The starting design was a 93-residue helical minibinder directed at large ribosomal subunit protein bL9 from Bacillota.

Target sequence: MKVILLQDVKGSGKKGDIIEAANGFAQNYLIKRGLAKPADAQGMAESAAKKQAADFHRAETLKANAALKKELDGKDVTLTVKTGENGKFFGSITNKEVGDRLSELGYDIDKKKISIPAIKEPGRYSATIRISAEETAKITVIVLAKVG

Starting binder: NNSFKQLVIFLRMMRKLLILMRIYIQSPPSDEPKRKFEALVKIFKSFERRFDKVVKKLSSDDKKEIEFIIEFQKKYKKIFKRFIKIYEKKYRQ

The two are predicted to dock like this:
């Protein structure tokens, strides 16, 4: 009988393989132990559906990441920061503050994916956003002081 | 199958609408970006309802096969809710 392996099985094949096995071995060992399932019409349809799901997930993720990169690359992001009585920041501006500003602009970006040095004075600073393993976007963070 | 194709189309339209909505919520507050955002919200909700109707008619087995599509829709709903909060803060005055 034909079966689809659910994991690597020494001497039979690798996870996802469709193999021909003796009926007793297939039913009493492979299937009973959860190492395989029947490769009937249902089982083959399930295997094809899993491949379709993985392909769709990869394609949609790539499209979403490309769109996000297109929106962010070259974007100017302005932060206005209140200063104390001496004109100094109440601390420094980091990836946390940049992430909060991006959230206010409608982006859902993990702050840990934002790379920027600590900023202690007004100016223009480059930040890098890691969108995926292979894609980054570069933004300009413009820090302005609000006196008051 | 036909349900899968429909759900993919609705999902991709919702993504495109979110990109457009983000442009208008980043604009300084005025009547034109407000009206365009509100129009896009209506269209987004229409696709969301159509998506939900298709999913509701599916068997339990079919729902398991499209679970990855539903996860993307949940992500888009989260972003949409964030846009609504930004809109309300901007125009609630």
């Amino acid at each position: 009988m034909k079966v689809i392996l659910l994991q690597d099985v020494k001497g039979s094949g690798k996870k996802g393989d469709i193999i021909e096995a003796a009926n007793g071995f297939a039913q009493n060992y492979l299937i009973k132990r959860g190492l395989a399932k029947p490769a009937d019409a249902q089982g083959m349809a399930e295997s094809a559906a899993k491949k379709q799901a993985a392909d769709f997930h990869r394609a949609e993720t790539l499209k979403a990441n490309a769109a996000l990169k297109k929106e962010l690359d070259g974007k100017d992001v302005t932060l206005t920061v209140k200063t104390g009585e001496n004109g100094k920041f109440f601390g420094s501006i980091t990836n946390k503050e940049v992430g909060d500003r991006l959230s206010e602009l409608g982006y859902d970006i993990d702050k840990k994916k934002i790379s920027i040095p600590a900023i202690k004075e007004p100016g223009r600073y480059s930040a890098t956003i890691r969108i995926s393993a292979e894609e980054t976007a570069k933004i300009t963070v413009i820090v302005l002081a609000k006196v008051g | 199958n036909n349900s899968f194709k429909q759900l993919v189309i609705f999902l991709r339209m919702m993504r495109k609408l979110l990109i457009l909505m983000r442009i208008y919520i980043q604009s300084p507050p005025s009547d034109e970006p407000k009206r365009k955002f509100e129009a896009l919200v209506k269209i987004f909700k229409s696709f969301e309802r159509r998506f939900d109707k298709v999913v509701k008619k599916l068997s339990s087995d079919d729902k398991k096969e499209i679970e990855f599509i539903i996860e993307f829709q949940k992500k888009y709903k989260k972003i949409f809710k964030r846009f609504i909060k930004i809109y309300e803060k901007k125009y609630r005055q």

The binder's first and third helices spanned two patches. Along a target helix, binder Val8, Leu11, Phe68, Ile69 and Phe72 surrounded target Phe56, while binder Arg12 and Arg15 paired with target Glu60. Farther along, binder Arg22, Gln26, Arg82 and Phe83 met the helix end and loop at target Ser103 to Asp108.

Each variant was made from the best design so far, called the template. All structures and binding effects here were computed, and none was tested experimentally.

## Arg12 to Tyr, Gln26 to Met

Benchmarked against the template, the variant with Arg12 to Tyr and Gln26 to Met ranked far lower for predicted binding. Arg12 had formed a salt bridge with target Glu60, and Gln26 had hydrogen-bonded to target Lys75, Tyr107 and the Leu105 backbone. Neither replacement offered that chemistry, but the variant could not be placed reliably, leaving the cause uncertain.

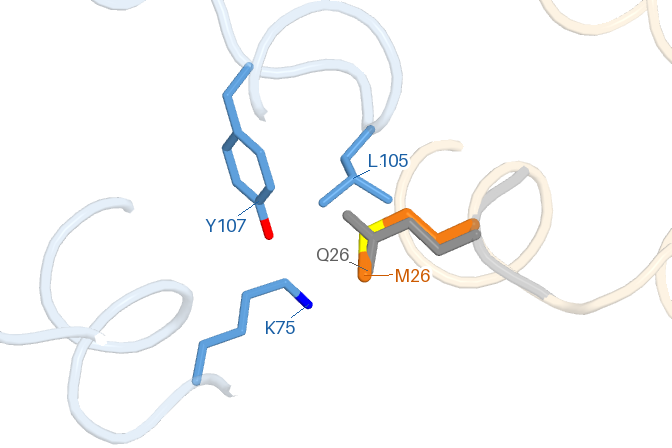
Gln26 to Met, overlaid on the earlier pose, with the old side chain gray, the new one orange and target Lys75, Leu105 and Tyr107 blue. Here and below, any dashes link polar atoms that lie close in one sampled model; the description keeps to bonds found in a majority of the models.

## Arg82 to Pro, Phe83 to Met

Arg82 to Pro and Phe83 to Met were scored together. Predicted verdict: a large loss. Met83 kept the contact with target Gly106, but Pro82 only grazed target Ser103, giving up a hydrogen bond there and a salt bridge to target Asp108. Proline lacks a backbone amide hydrogen, so it may also have disturbed the third helix.

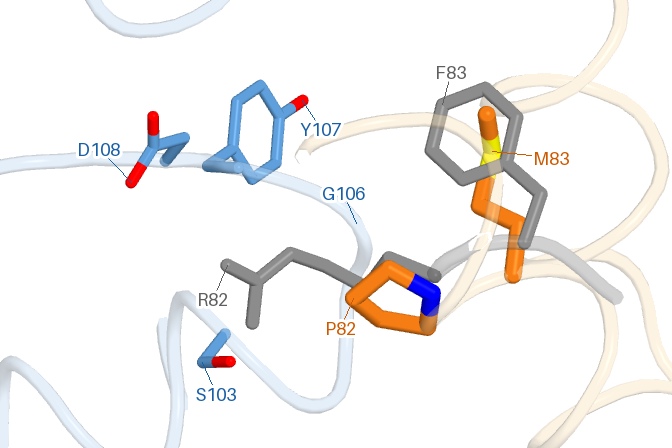
Arg82 to Pro and Phe83 to Met beside target Ser103, Gly106 and Asp108.

## Gln26 to Leu

In terms of predicted binding, Gln26 to Leu was a large step backward from the template. No dependable pose emerged. Leucine is close to glutamine in size but cannot make side-chain hydrogen bonds, suggesting that the target loop needed a polar partner here.

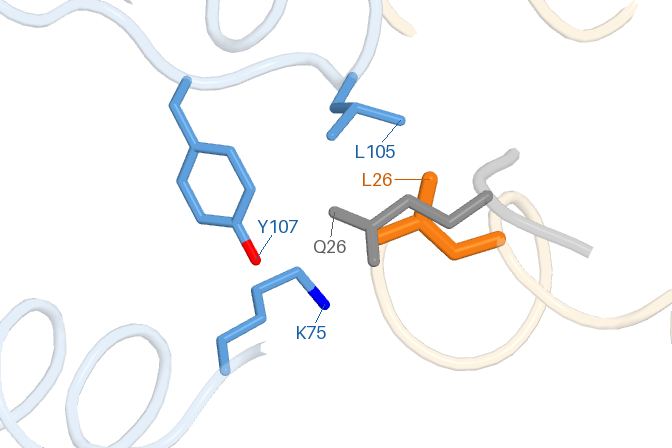
Gln26 to Leu near target Lys75, Leu105 and Tyr107.

## Leu11 to Val, Arg22 to Ile

Against the template, Leu11 to Val with Arg22 to Ile ranked far lower for modelled binding. Leu11 had rested on target Phe56, while Arg22 had reached target Glu71 and the Gly106 backbone. Both replacements were shorter, beta-branched and less suited to a helix, though without a trustworthy pose neither could be singled out.

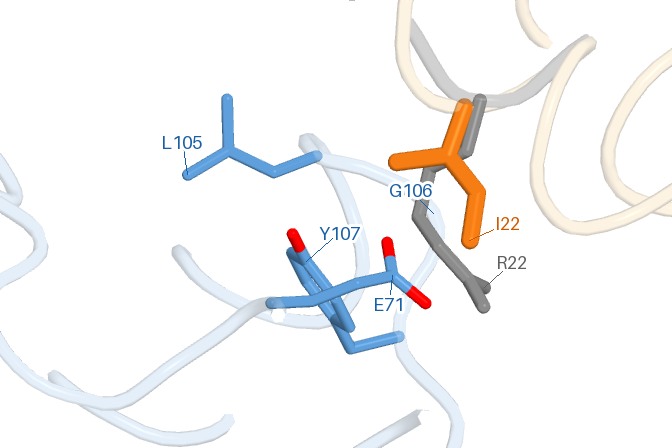
Arg22 to Ile, overlaid on the earlier pose, near target Glu71, Gly106 and Tyr107.

## Ile25 to Val, Gln26 to Glu

Ile25 to Val and Gln26 to Glu were scored next. Computed verdict: a large loss. Val25 lost a faint contact with the target loop, and Glu26 kept none of glutamine's hydrogen bonds, plausibly in part because a carboxylate cannot donate to a backbone carbonyl. Binder Phe72 also parted from target Phe56 and His57.

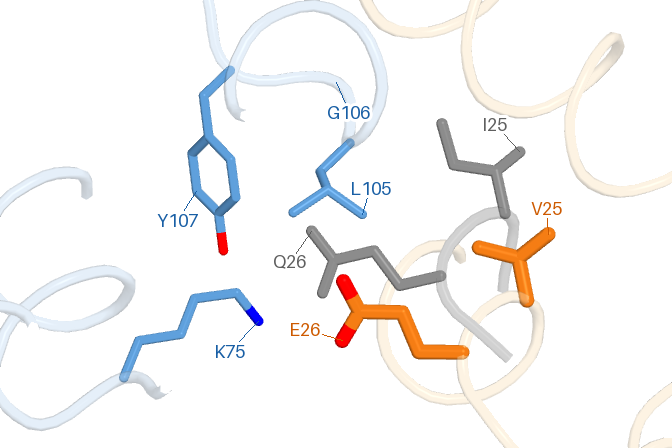
Gln26 to Glu and Ile25 to Val beside target Lys75, Leu105, Gly106 and Tyr107.

## Phe68 to Glu

For predicted binding, Phe68 to Glu was an improvement, and the variant became the template. The ring had lain against target Ala53 and Phe56, whereas glutamate met target Ala53, Ala54 and His57. A carboxylate may have suited the polar histidine better. Neighboring packing also shifted, bringing binder Phe4 onto target Phe56 and binder Phe72 onto target Thr61.

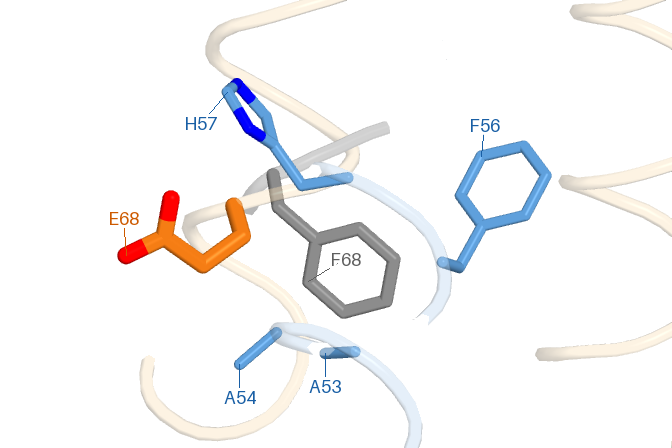
Phe68 to Glu among target Ala53, Ala54, Phe56 and His57.

## Phe4 to Met

Benchmarked against the new template, Phe4 to Met ranked about equally for predicted binding and was not kept. Methionine stayed against target Gln52 and Ala53 and exchanged target Phe56 for Ala49, so an aromatic ring seemed unnecessary here.

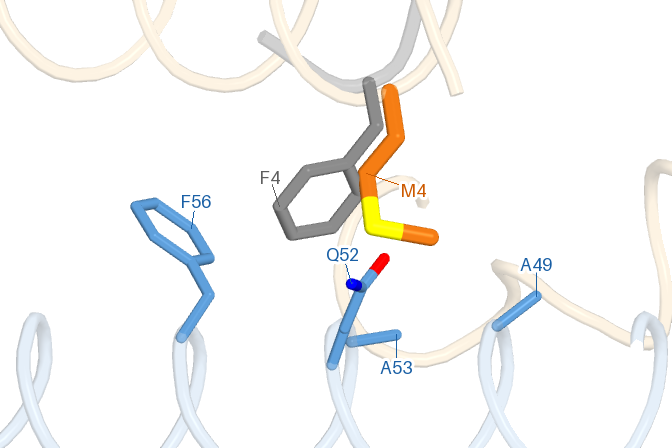
Phe4 to Met beside target Ala49, Gln52, Ala53 and Phe56.

## Phe83 to Ala

Scoring Phe83 to Ala gave a neutral prediction, and the template stood. Alanine gave up the contact with target Gly106, while binder Arg22 gained one there. Either the ring had contributed little or nearby adjustments made up for it.

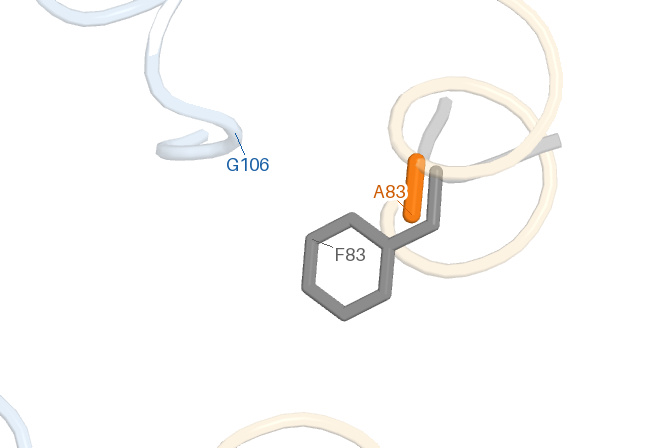
Phe83 to Ala near target Gly106.

## Arg82 to Phe, Phe83 to Tyr

In terms of modelled binding, Arg82 to Phe with Phe83 to Tyr was a step backward. Tyr83 still met target Gly106. Phe82 spread across the loop but lacked arginine's polar bonds to target Ser103 and Asp108, and some first-helix packing was lost. Touching more of the loop did not guarantee a better fit.

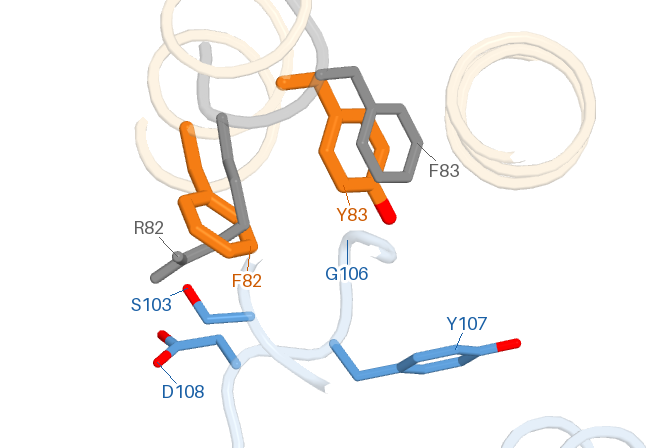
Arg82 to Phe and Phe83 to Tyr beside target Ser103, Gly106, Tyr107 and Asp108.

## Arg15 to Ser

Compared with the template, Arg15 to Ser ranked lower for predicted binding. Arginine had formed a salt bridge with target Glu60 and leaned on target Ala64, while the short serine made no lasting contact. Those interactions apparently outweighed any repulsion from nearby target Lys63.

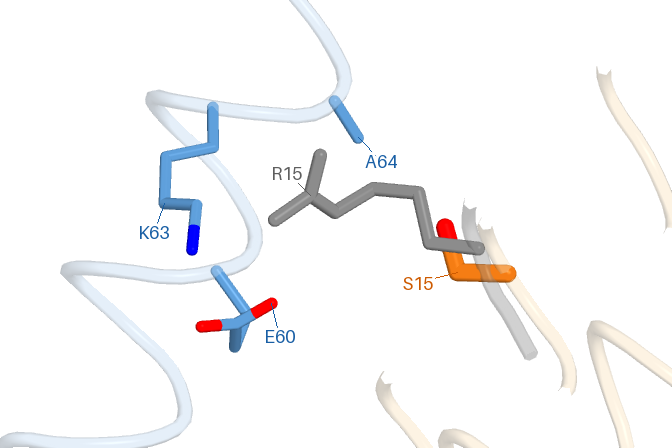
Arg15 to Ser opposite target Glu60, Lys63 and Ala64.

## Arg12 to Glu, Arg22 to Leu

Arg12 to Glu and Arg22 to Leu were scored as a pair. Predicted verdict: a large loss. The arginines had paired with target Glu60 and Glu71, respectively. Reversing one charge and removing the other probably spoiled the match to these acidic residues, although the variant's placement was too uncertain to confirm it.

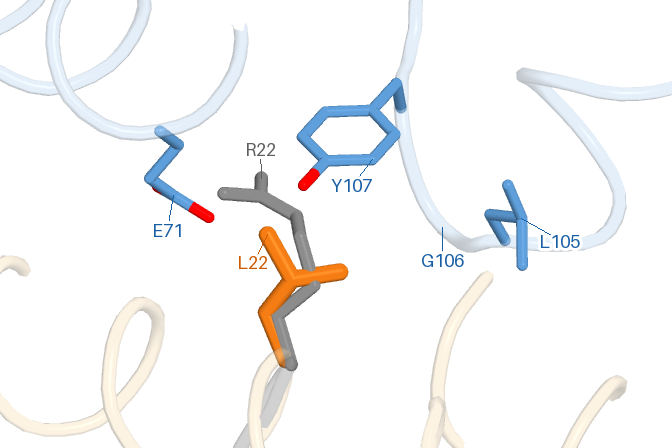
Arg22 to Leu, overlaid on the earlier pose, near target Glu71, Gly106 and Tyr107.

## Gln26 to Phe, Glu65 to Ser

For expected binding, Gln26 to Phe with Glu65 to Ser was a major step backward. No convincing pose was found. Glu65 had touched target Ala49 and the like-charged target Glu46. Any relief of that repulsion may have been swamped by the loss of Gln26's hydrogen bonds, in keeping with the earlier leucine variant at position 26.

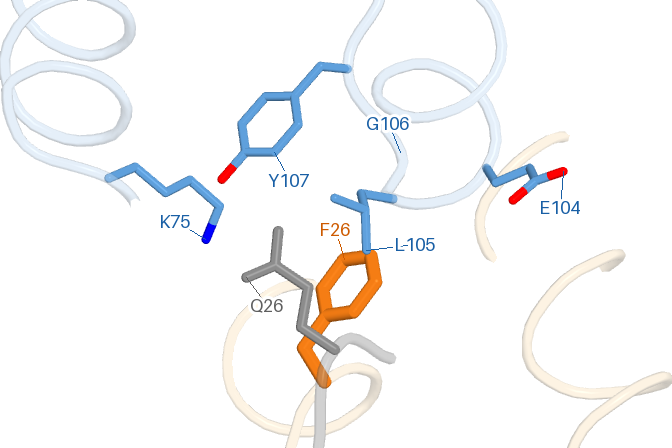
Gln26 to Phe near target Lys75, Leu105 and Tyr107.

## Ile25 to Ala, Ile86 to Lys

Set against the template, Ile25 to Ala with Ile86 to Lys ranked far lower for computed binding and yielded no reliable pose. Both isoleucines had only brushed the target around Leu105 and Gly106, so their contacts did not explain the drop. They may have supported the binder's own fold.

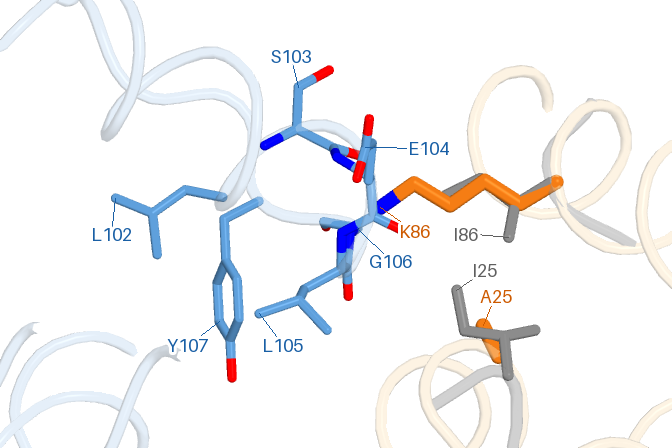
Ile86 to Lys and Ile25 to Ala, overlaid on the earlier pose, beside target Leu102 through Tyr107.

## Arg82 to Leu

Arg82 to Leu was scored alone. Predicted verdict: neutral, leaving the template unchanged. Leucine stayed against target Gly106 and Asp108 without arginine's salt bridge or hydrogen bond. Those bonds therefore seemed dispensable, and the earlier losses with proline and phenylalanine more likely reflected residue shape or the accompanying substitutions.

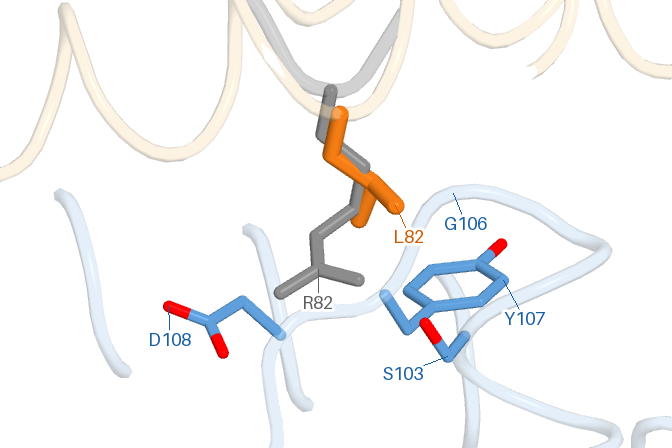
Arg82 to Leu beside target Ser103, Gly106 and Asp108.

## Val8 to Met, Phe72 to Leu

In terms of predicted binding, Val8 to Met with Phe72 to Leu was an improvement, and both entered the template. Met8 remained on target Phe56. Leu72 kept target His57 and Glu60 while trading target Thr61 for Phe56, and binder Ile19 gained target Ala67. The two aliphatic side chains may have fitted the exposed ring more snugly, but their contributions could not be separated.

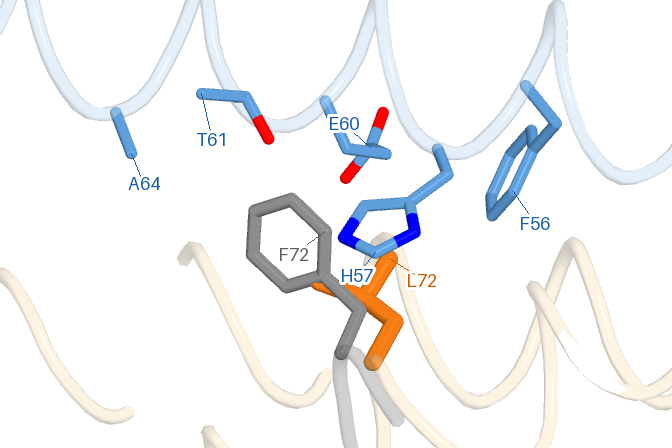
Phe72 to Leu among target Phe56, His57, Glu60 and Thr61.

## Phe4 to Ile

Benchmarked against this template, Phe4 to Ile ranked about equally for modelled binding and was not adopted. Isoleucine covered target Gln52 and Ala53 as the ring had, again suggesting tolerance for different hydrophobic shapes.

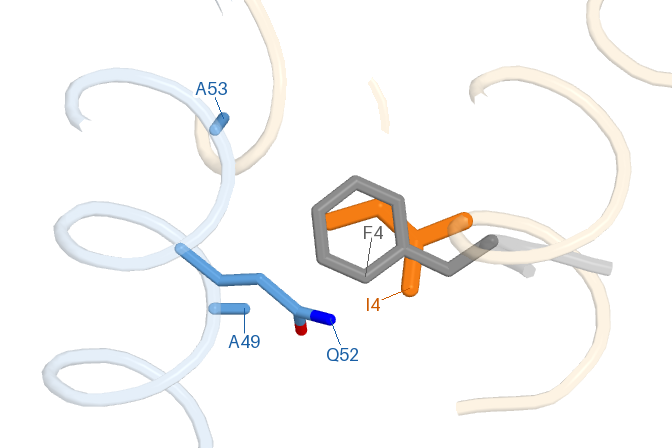
Phe4 to Ile beside target Ala49, Gln52 and Ala53.

## Gln26 to Asn, Lys74 to Glu

Scoring Gln26 to Asn with Lys74 to Glu gave a neutral prediction, so neither was retained. Binder position 74 had no persistent target contact either way. Asn26 lost the hydrogen bonds to target Lys75 and Tyr107 but kept the one to the target Leu105 backbone. Of the replacements tried here, only asparagine could donate that bond, which pointed to it as the important one.

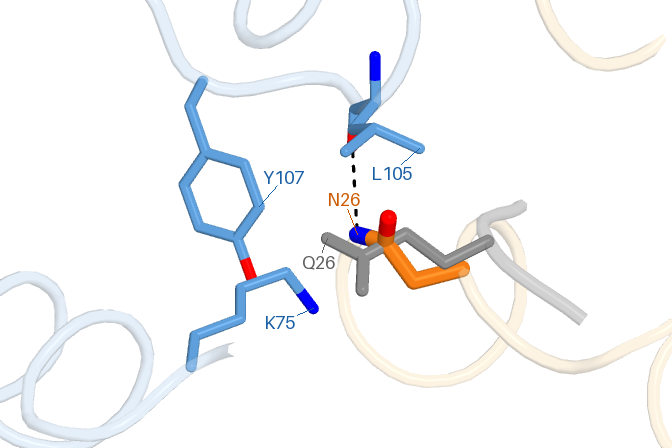
Gln26 to Asn near target Lys75, Leu105 and Tyr107.

## The resulting design

The best design carried Val8 to Met, Phe68 to Glu and Phe72 to Leu. It ranked far above the start for predicted binding, with a confidently modelled interface in which binder Glu68 hydrogen-bonded to target His57.

Final binder: NNSFKQLMIFLRMMRKLLILMRIYIQSPPSDEPKRKFEALVKIFKSFERRFDKVVKKLSSDDKKEIEEIIELQKKYKKIFKRFIKIYEKKYRQ

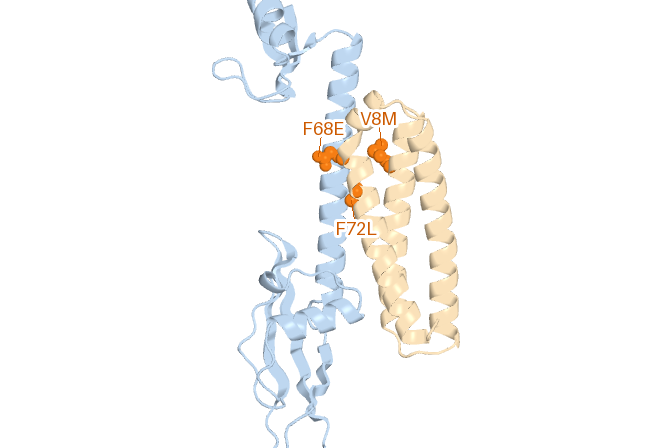
The final complex, with the target pale blue, the binder pale orange and side chains that differ from the start as orange spheres.

Along the target helix, the predictions favored aliphatic side chains at binder positions 8, 11, 69 and 72 around target Phe56, glutamate at 68 beside target His57, and arginine at 15 reaching target Glu60. At the loop, they favored an amide at binder position 26 for the target Leu105 backbone. Arginine at 22, facing target Glu71, also appeared worth keeping, though it was never changed alone.

Binder position 4 accepted other hydrophobic residues, 82 accepted leucine and 83 accepted alanine. The predictions disfavored hydrophobic or acidic residues at 26 and serine at 15. On the weaker evidence of paired substitutions, they also argued against proline or phenylalanine at 82, and against replacing binder Arg12, Ile25 or Ile86.